Mutating a nanobody against Hsp20

The target is the bacterial heat shock protein Hsp20: MKNDSFDNDNIDSFIDDFIGFSKVLSFRRTHLIPPADIYEVKERFIIVVEIPGMEKKDISLTVSDDILILKGEKKRKTFLENDICYYHMEIEYGPFERRFKIPSNSDIDNMEVEYKNGFLRIELPLVYKKIKKIKIE

The starting nanobody, numbered sequentially along its chain: EVQLVESGGGLVQTGDSLRLSCAASGSSYIGLNMAWFRQAPGKQRELVARVTASGRLIYADFAKVRFTISRDTAKQTVYLQMSSLRPEDTAVYYCAVRLSGRDYWGQGTQVTVSS

The two are predicted to dock like this:
Amino acid sequence: MKNDSFDNDNIDSFIDDFIGFSKVLSFRRTHLIPPADIYEVKERFIIVVEIPGMEKKDISLTVSDDILILKGEKKRKTFLENDICYYHMEIEYGPFERRFKIPSNSDIDNMEVEYKNGFLRIELPLVYKKIKKIKIE
Amino acid sequence: EVQLVESGGGLVQTGDSLRLSCAASGSSYIGLNMAWFRQAPGKQRELVARVTASGRLIYADFAKVRFTISRDTAKQTVYLQMSSLRPEDTAVYYCAVRLSGRDYWGQGTQVTVSS
């Protein structure tokens, strides 16, 4: 099976720059980079994002051209407690933005987005054109 | 599973306005494909307006001047603002959601427009 001529250098460079920059800042973080898997199965394009502890209302998804933009803010919930003594803090909170390139044949009108068990699943049906035979008389 | 609750129907006069609401609950989904349909006595159920998961708005020809669909994604609620109502708009209005190839329907809300 021959791979498509997708430009891996451009995508890897974009992802590496964004993720690398944010990872360097993660020791003094101001925003979050939720990890994601991207795959295609059974004529559907799927993005799975791991972002536990979100409420659905605080997750924003928009599509502009061939870019899917995921935004939100993961908020720490400590309002019921006073005088907290932290011994260790590794859970990441804050605003996040991820941008995903989606196939041009994506059926955006029938996109399905589910948030369950800390995973955001974005599913886009792919539309394949039928071959038309044109009769010339 | 999705549970749909419509509200806002009633008896009004020709030329009046009404706003219908449909709240979706029990769903783990964000940005549902939500639509309004209507069914007059003795007629088939017909699309009035739809908002897609991506936010695109679709109207039936009879609705596109007088009716406006909108959505509050935080509340998973869709609204149908109906203006300049006519007796021909008398029908049961149904909210619908399409998920994974299945259609979910509300119980319907009656709109009656008197002359």

None of these binders has been made or assayed; all structures and binding effects are predictions.

Trial 1. With I30V in the binder's CDR1, predicted binding goes down. I30 packs against target K56, I59, V113 and Y115 and makes a backbone-to-backbone hydrogen bond with V113. The valine variant has no reliable pose. Valine is one carbon shorter and may underfill this largely hydrophobic patch. The starting sequence remains the working design.

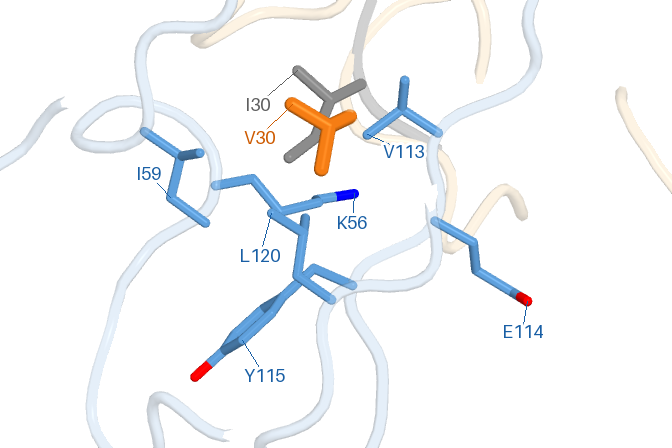
I30V beside target K56, I59, V113 and Y115, with the old side chain gray, the new one orange and target residues blue. Throughout, dashed lines are the polar contacts of just the one model drawn; the text goes by what most predictions agree on, which may be fewer bonds.

Trial 2. Against the working design, I30Q likely loses on binding by a wide margin. Again the complex cannot be modelled with confidence. Glutamine has the length valine lacks, but its polar amide probably suits target I59 and V113 poorly. I30 stays.

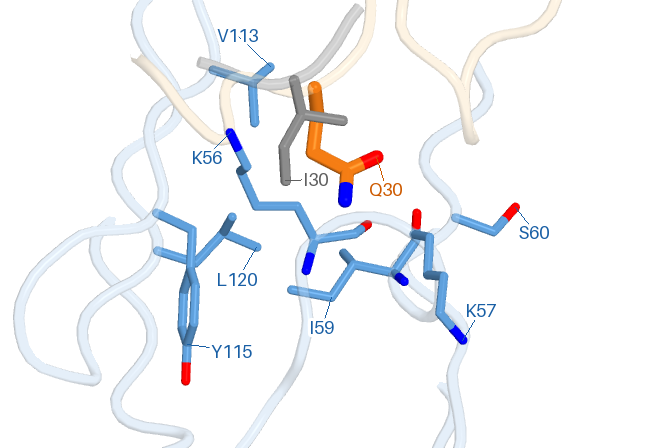
I30Q, laid onto the earlier pose, near target K56, I59, V113 and Y115.

Trial 3. G55D in CDR2 together with S100L in CDR3 gives a binder predicted to be looser than the working design. Binder G55 has no consistent target contact, while S100 hydrogen-bonds to target E112 through both backbone and side chain. Leucine lacks the hydroxyl, and aspartate adds negative charge facing an acidic site. With no dependable pose, either could be responsible, and both are dropped.

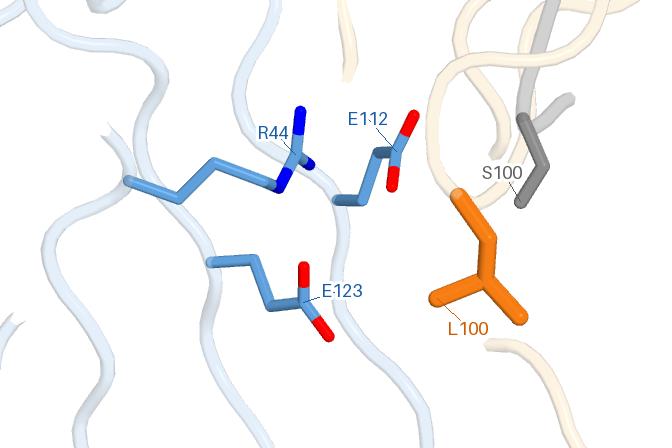
S100L with target R44, E112 and E123.

Trial 4. S27N in CDR1 improves predicted target engagement. S27 has a backbone hydrogen bond to target K56, whereas N27 only grazes that residue. Elsewhere, binder N33 gains hydrogen bonds to target N110 and the backbone of D109, and binder Y29 stops packing on target E112. The benefit may therefore be indirect, through a shift in how CDR1 sits. S27N enters the working design.

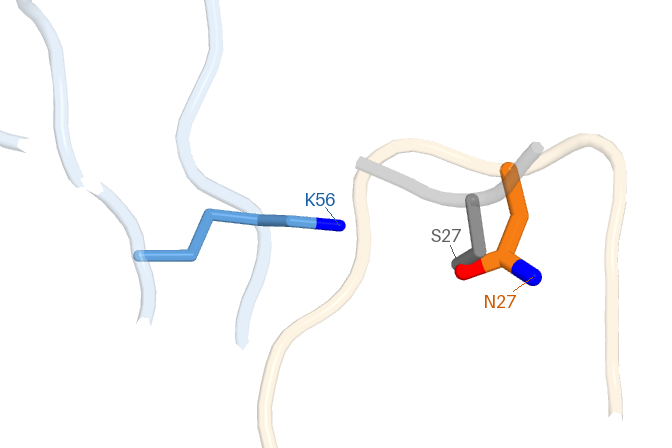
S27N next to target K56.

Trial 5. If A53L and I58V are made in CDR2, predicted binding falls. A53 rests on target M111, and leucine reaches V113 as well, while valine gives up I58's faint contact with target D109. Binder S28 picks up target K116, but binder N33 loses its bond to N110. The added hydrophobic contact does not yield a net gain, and neither mutation is kept.

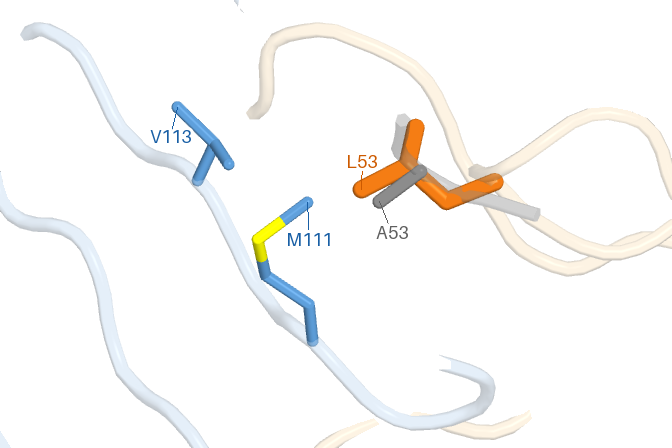
A53L with target M111 and V113.

Trial 6. S100L alone likely loses to the working design on binding. Leucine keeps the backbone bond to target E112, trading the side-chain bond for packing on E123. Binder S28, L32 and T52 gain contacts, but Y29 comes off target E114, I30 off I59, and N33 loses its bond to N110. Serine may suit this acidic surface better, and it stays.

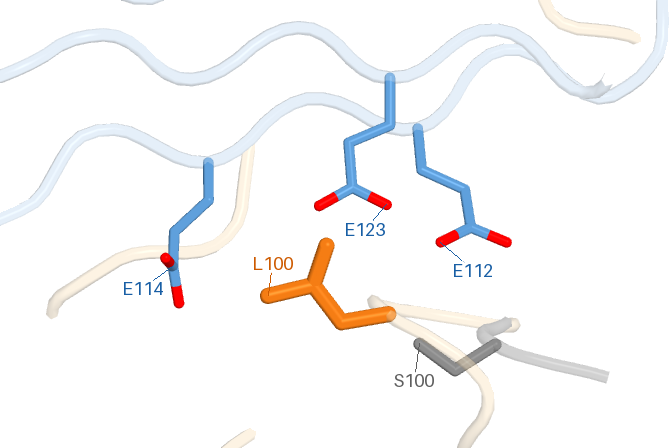
S100L among target E112, E114 and E123.

Trial 7. Combining N27I in CDR1 with R50V in CDR2 produces a much looser binder in the prediction. Binder N27 only brushes target K56, and R50 only brushes D109 and N110, yet the variant has no trustworthy pose. Losing a positive charge near D109 could matter, but the two effects cannot be separated. Both are discarded.

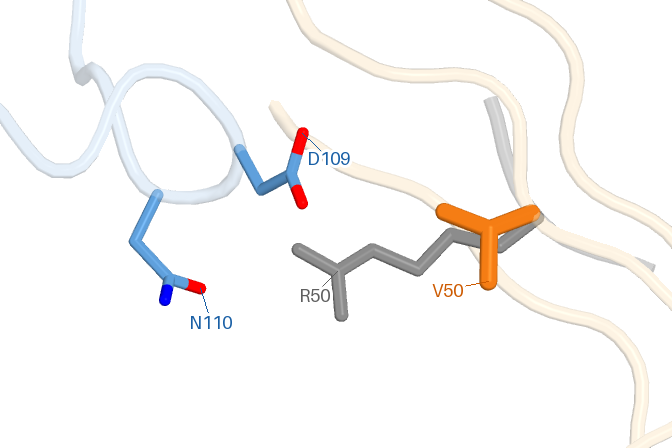
R50V, laid onto the earlier pose, near target D109 and N110.

Trial 8. Y29F in CDR1 plus G55D in CDR2 sharply reduces predicted engagement. Binder Y29 lies against target V113 and E114; phenylalanine keeps its ring but not its hydroxyl. No convincing pose emerges, as in the earlier pair containing G55D. That casts suspicion on the aspartate without isolating it. The working design is unchanged.

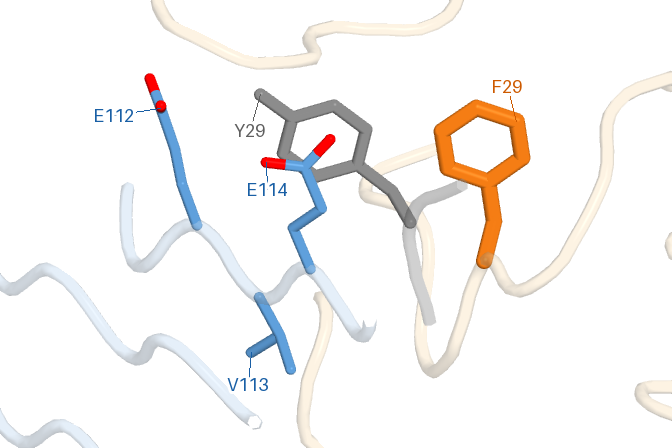
Y29F alongside target E112, V113 and E114.

Trial 9. Make S28W and I30Y in CDR1, and predicted binding drops steeply. Binder S28 packs on and hydrogen-bonds to target E114 and pairs backbones with Y115, while I30 pairs with V113 and packs on it, K56 and I59. The variant's placement is uncertain. Two large rings may crowd a loop that must lie close to the target strand. Neither is adopted.

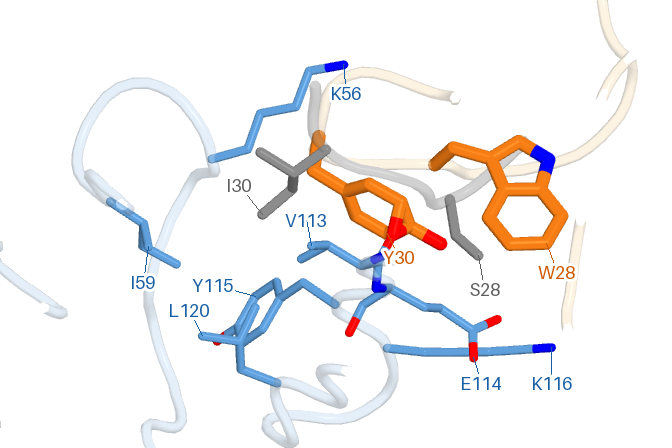
S28W and I30Y with target K56, I59 and V113 through K116.

Trial 10. Against the working design, G31I in CDR1 likely wins on binding. Neither glycine nor isoleucine contacts the target consistently. Instead, binder S28 gains packing on target K116, T52 a hydrogen bond to D109, and A53 a backbone-to-backbone bond with D109. Replacing flexible glycine with a branched residue may steady the loop and its neighbors. G31I is carried forward.

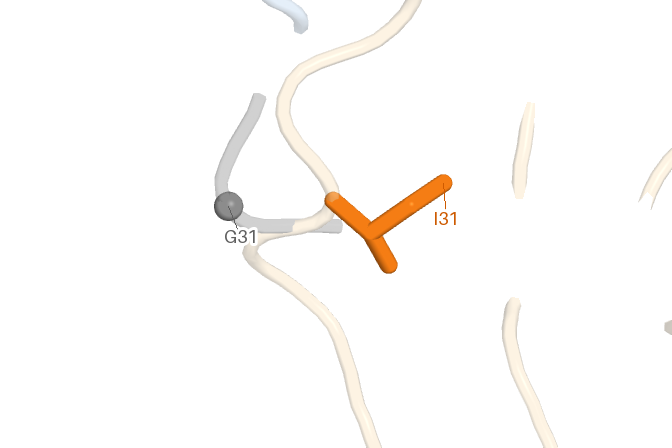
G31I, with no target residue close enough to be drawn.

Trial 11. N33A in CDR1 with L99H in CDR3 yields a binder expected to be far looser than the working design. Alanine gives up N33's hydrogen bonds to target D109 and N110, and histidine replaces L99's packing on E112 with a hydrogen bond. Binder I30 and I31 gain contacts along the target strand, but Y29 loses its backbone bond to K56, A53 its packing on D109, and S100 its side-chain bond to E112. The loss cannot be assigned to either mutation, and both are dropped.

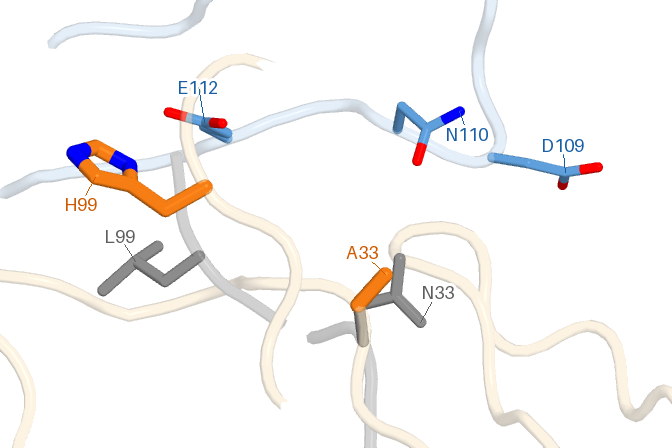
N33A and L99H with target D109, N110 and E112.

Trial 12. R50F in CDR2 greatly lowers predicted engagement. Despite R50's marginal contact with target D109 and N110, the variant cannot be placed reliably, echoing the pair containing R50V. Arginine may offer a useful charge near the acidic loop or support the binder's own structure. It stays.

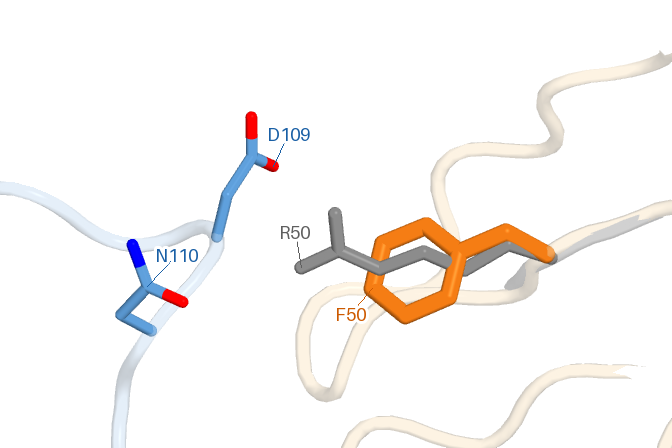
R50F, laid onto the earlier pose, near target D109 and N110.

Trial 13. With S54G in CDR2, predicted binding goes far down. Binder S54 packs on target I108 and hydrogen-bonds to D109, and the glycine variant has no credible pose. Removing the side chain probably sacrifices these contacts and loosens the turn. S54 is retained.

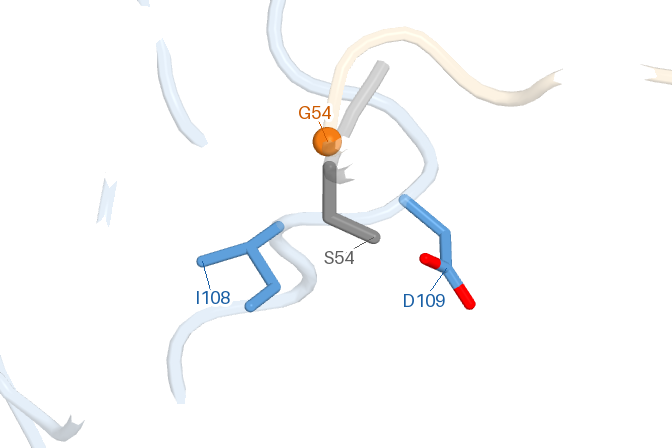
S54G, laid onto the earlier pose, beside target I108 and D109.

Trial 14. N27S and N33S, both in CDR1, likely beat the working design on binding. The restored S27 keeps the backbone bond to target K56 that N27 also makes by this stage. S33 gives up the bonds to target D109 and N110, binder L99 comes off E112, and S100 loses its side-chain bond there. These losses do not explain the gain, but they suggest N33's bonds are dispensable. Both mutations join the working design.

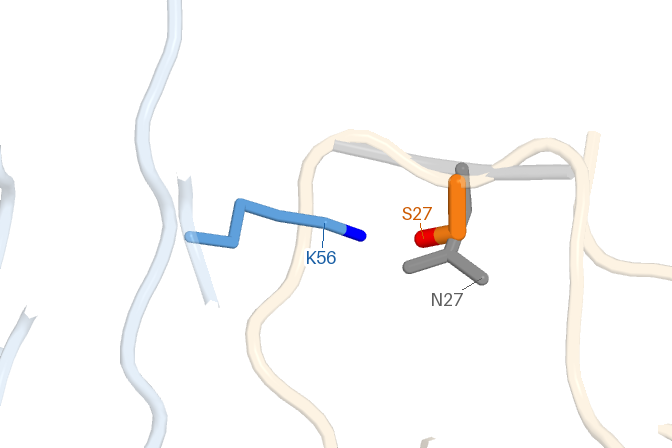
N27S next to target K56.

Trial 15. S27Y in CDR1 gives a binder predicted to be much looser than the working design. Tyrosine preserves the backbone bond to target K56, and binder S100 regains its side-chain bond to E112. The contacts do not account for the decline, though the ring's bulk may be unwelcome. S27 stays.

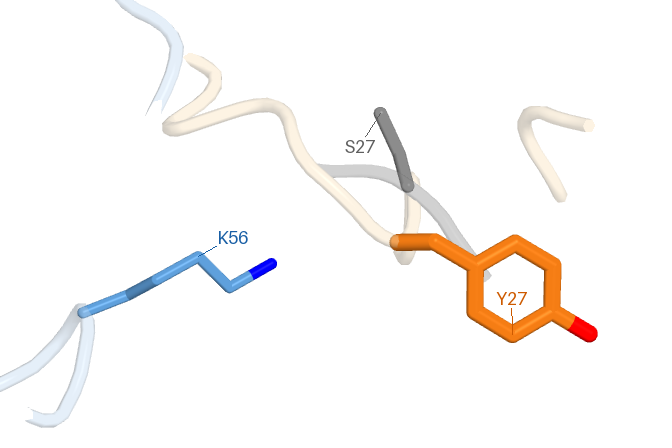
S27Y next to target K56.

The best design comes from trial 14 and differs from the start by G31I and N33S. It is predicted to bind far better than the start, with a confidently modelled interface: EVQLVESGGGLVQTGDSLRLSCAASGSSYIILSMAWFRQAPGKQRELVARVTASGRLIYADFAKVRFTISRDTAKQTVYLQMSSLRPEDTAVYYCAVRLSGRDYWGQGTQVTVSS

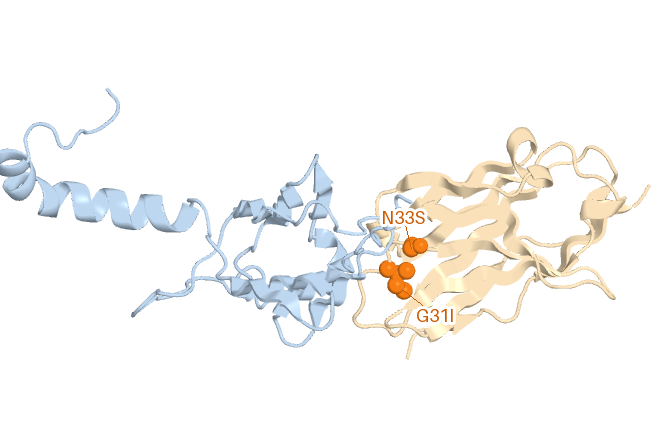
The final complex, with the target pale blue, the binder pale orange and the side chains that differ from the start as orange spheres.

The predictions favor a CDR1 that lies closely along the target's V113 to K116 strand, pairing backbones through binder S28 and I30, with S27 and Y29 bonding through their backbones to K56 in a target helix. Position 30 does best as isoleucine, against target K56, I59 and V113. Position 28 carries a small hydroxyl side chain for target E114, and the ring of Y29 packs on that same residue. Isoleucine is preferred to glycine at 31, apparently indirectly, and serine serves at 33.

The target's I108 to M111 loop appears to want small residues and positive charge from CDR2. Binder T52, A53 and S54 hydrogen-bond to D109, R56 forms a salt bridge with it, A53 covers M111, and R50 is best kept. In CDR3, S100 holds target E112 through its backbone.

The models disfavor valine or glutamine at 30, tyrosine at 27, phenylalanine at 50, glycine at 54 and leucine at 100. Large rings at 28 and 30 and aspartate at 55 are also suspect, though tried only in pairs. An extra contact alone is a poor guide to predicted binding at this site.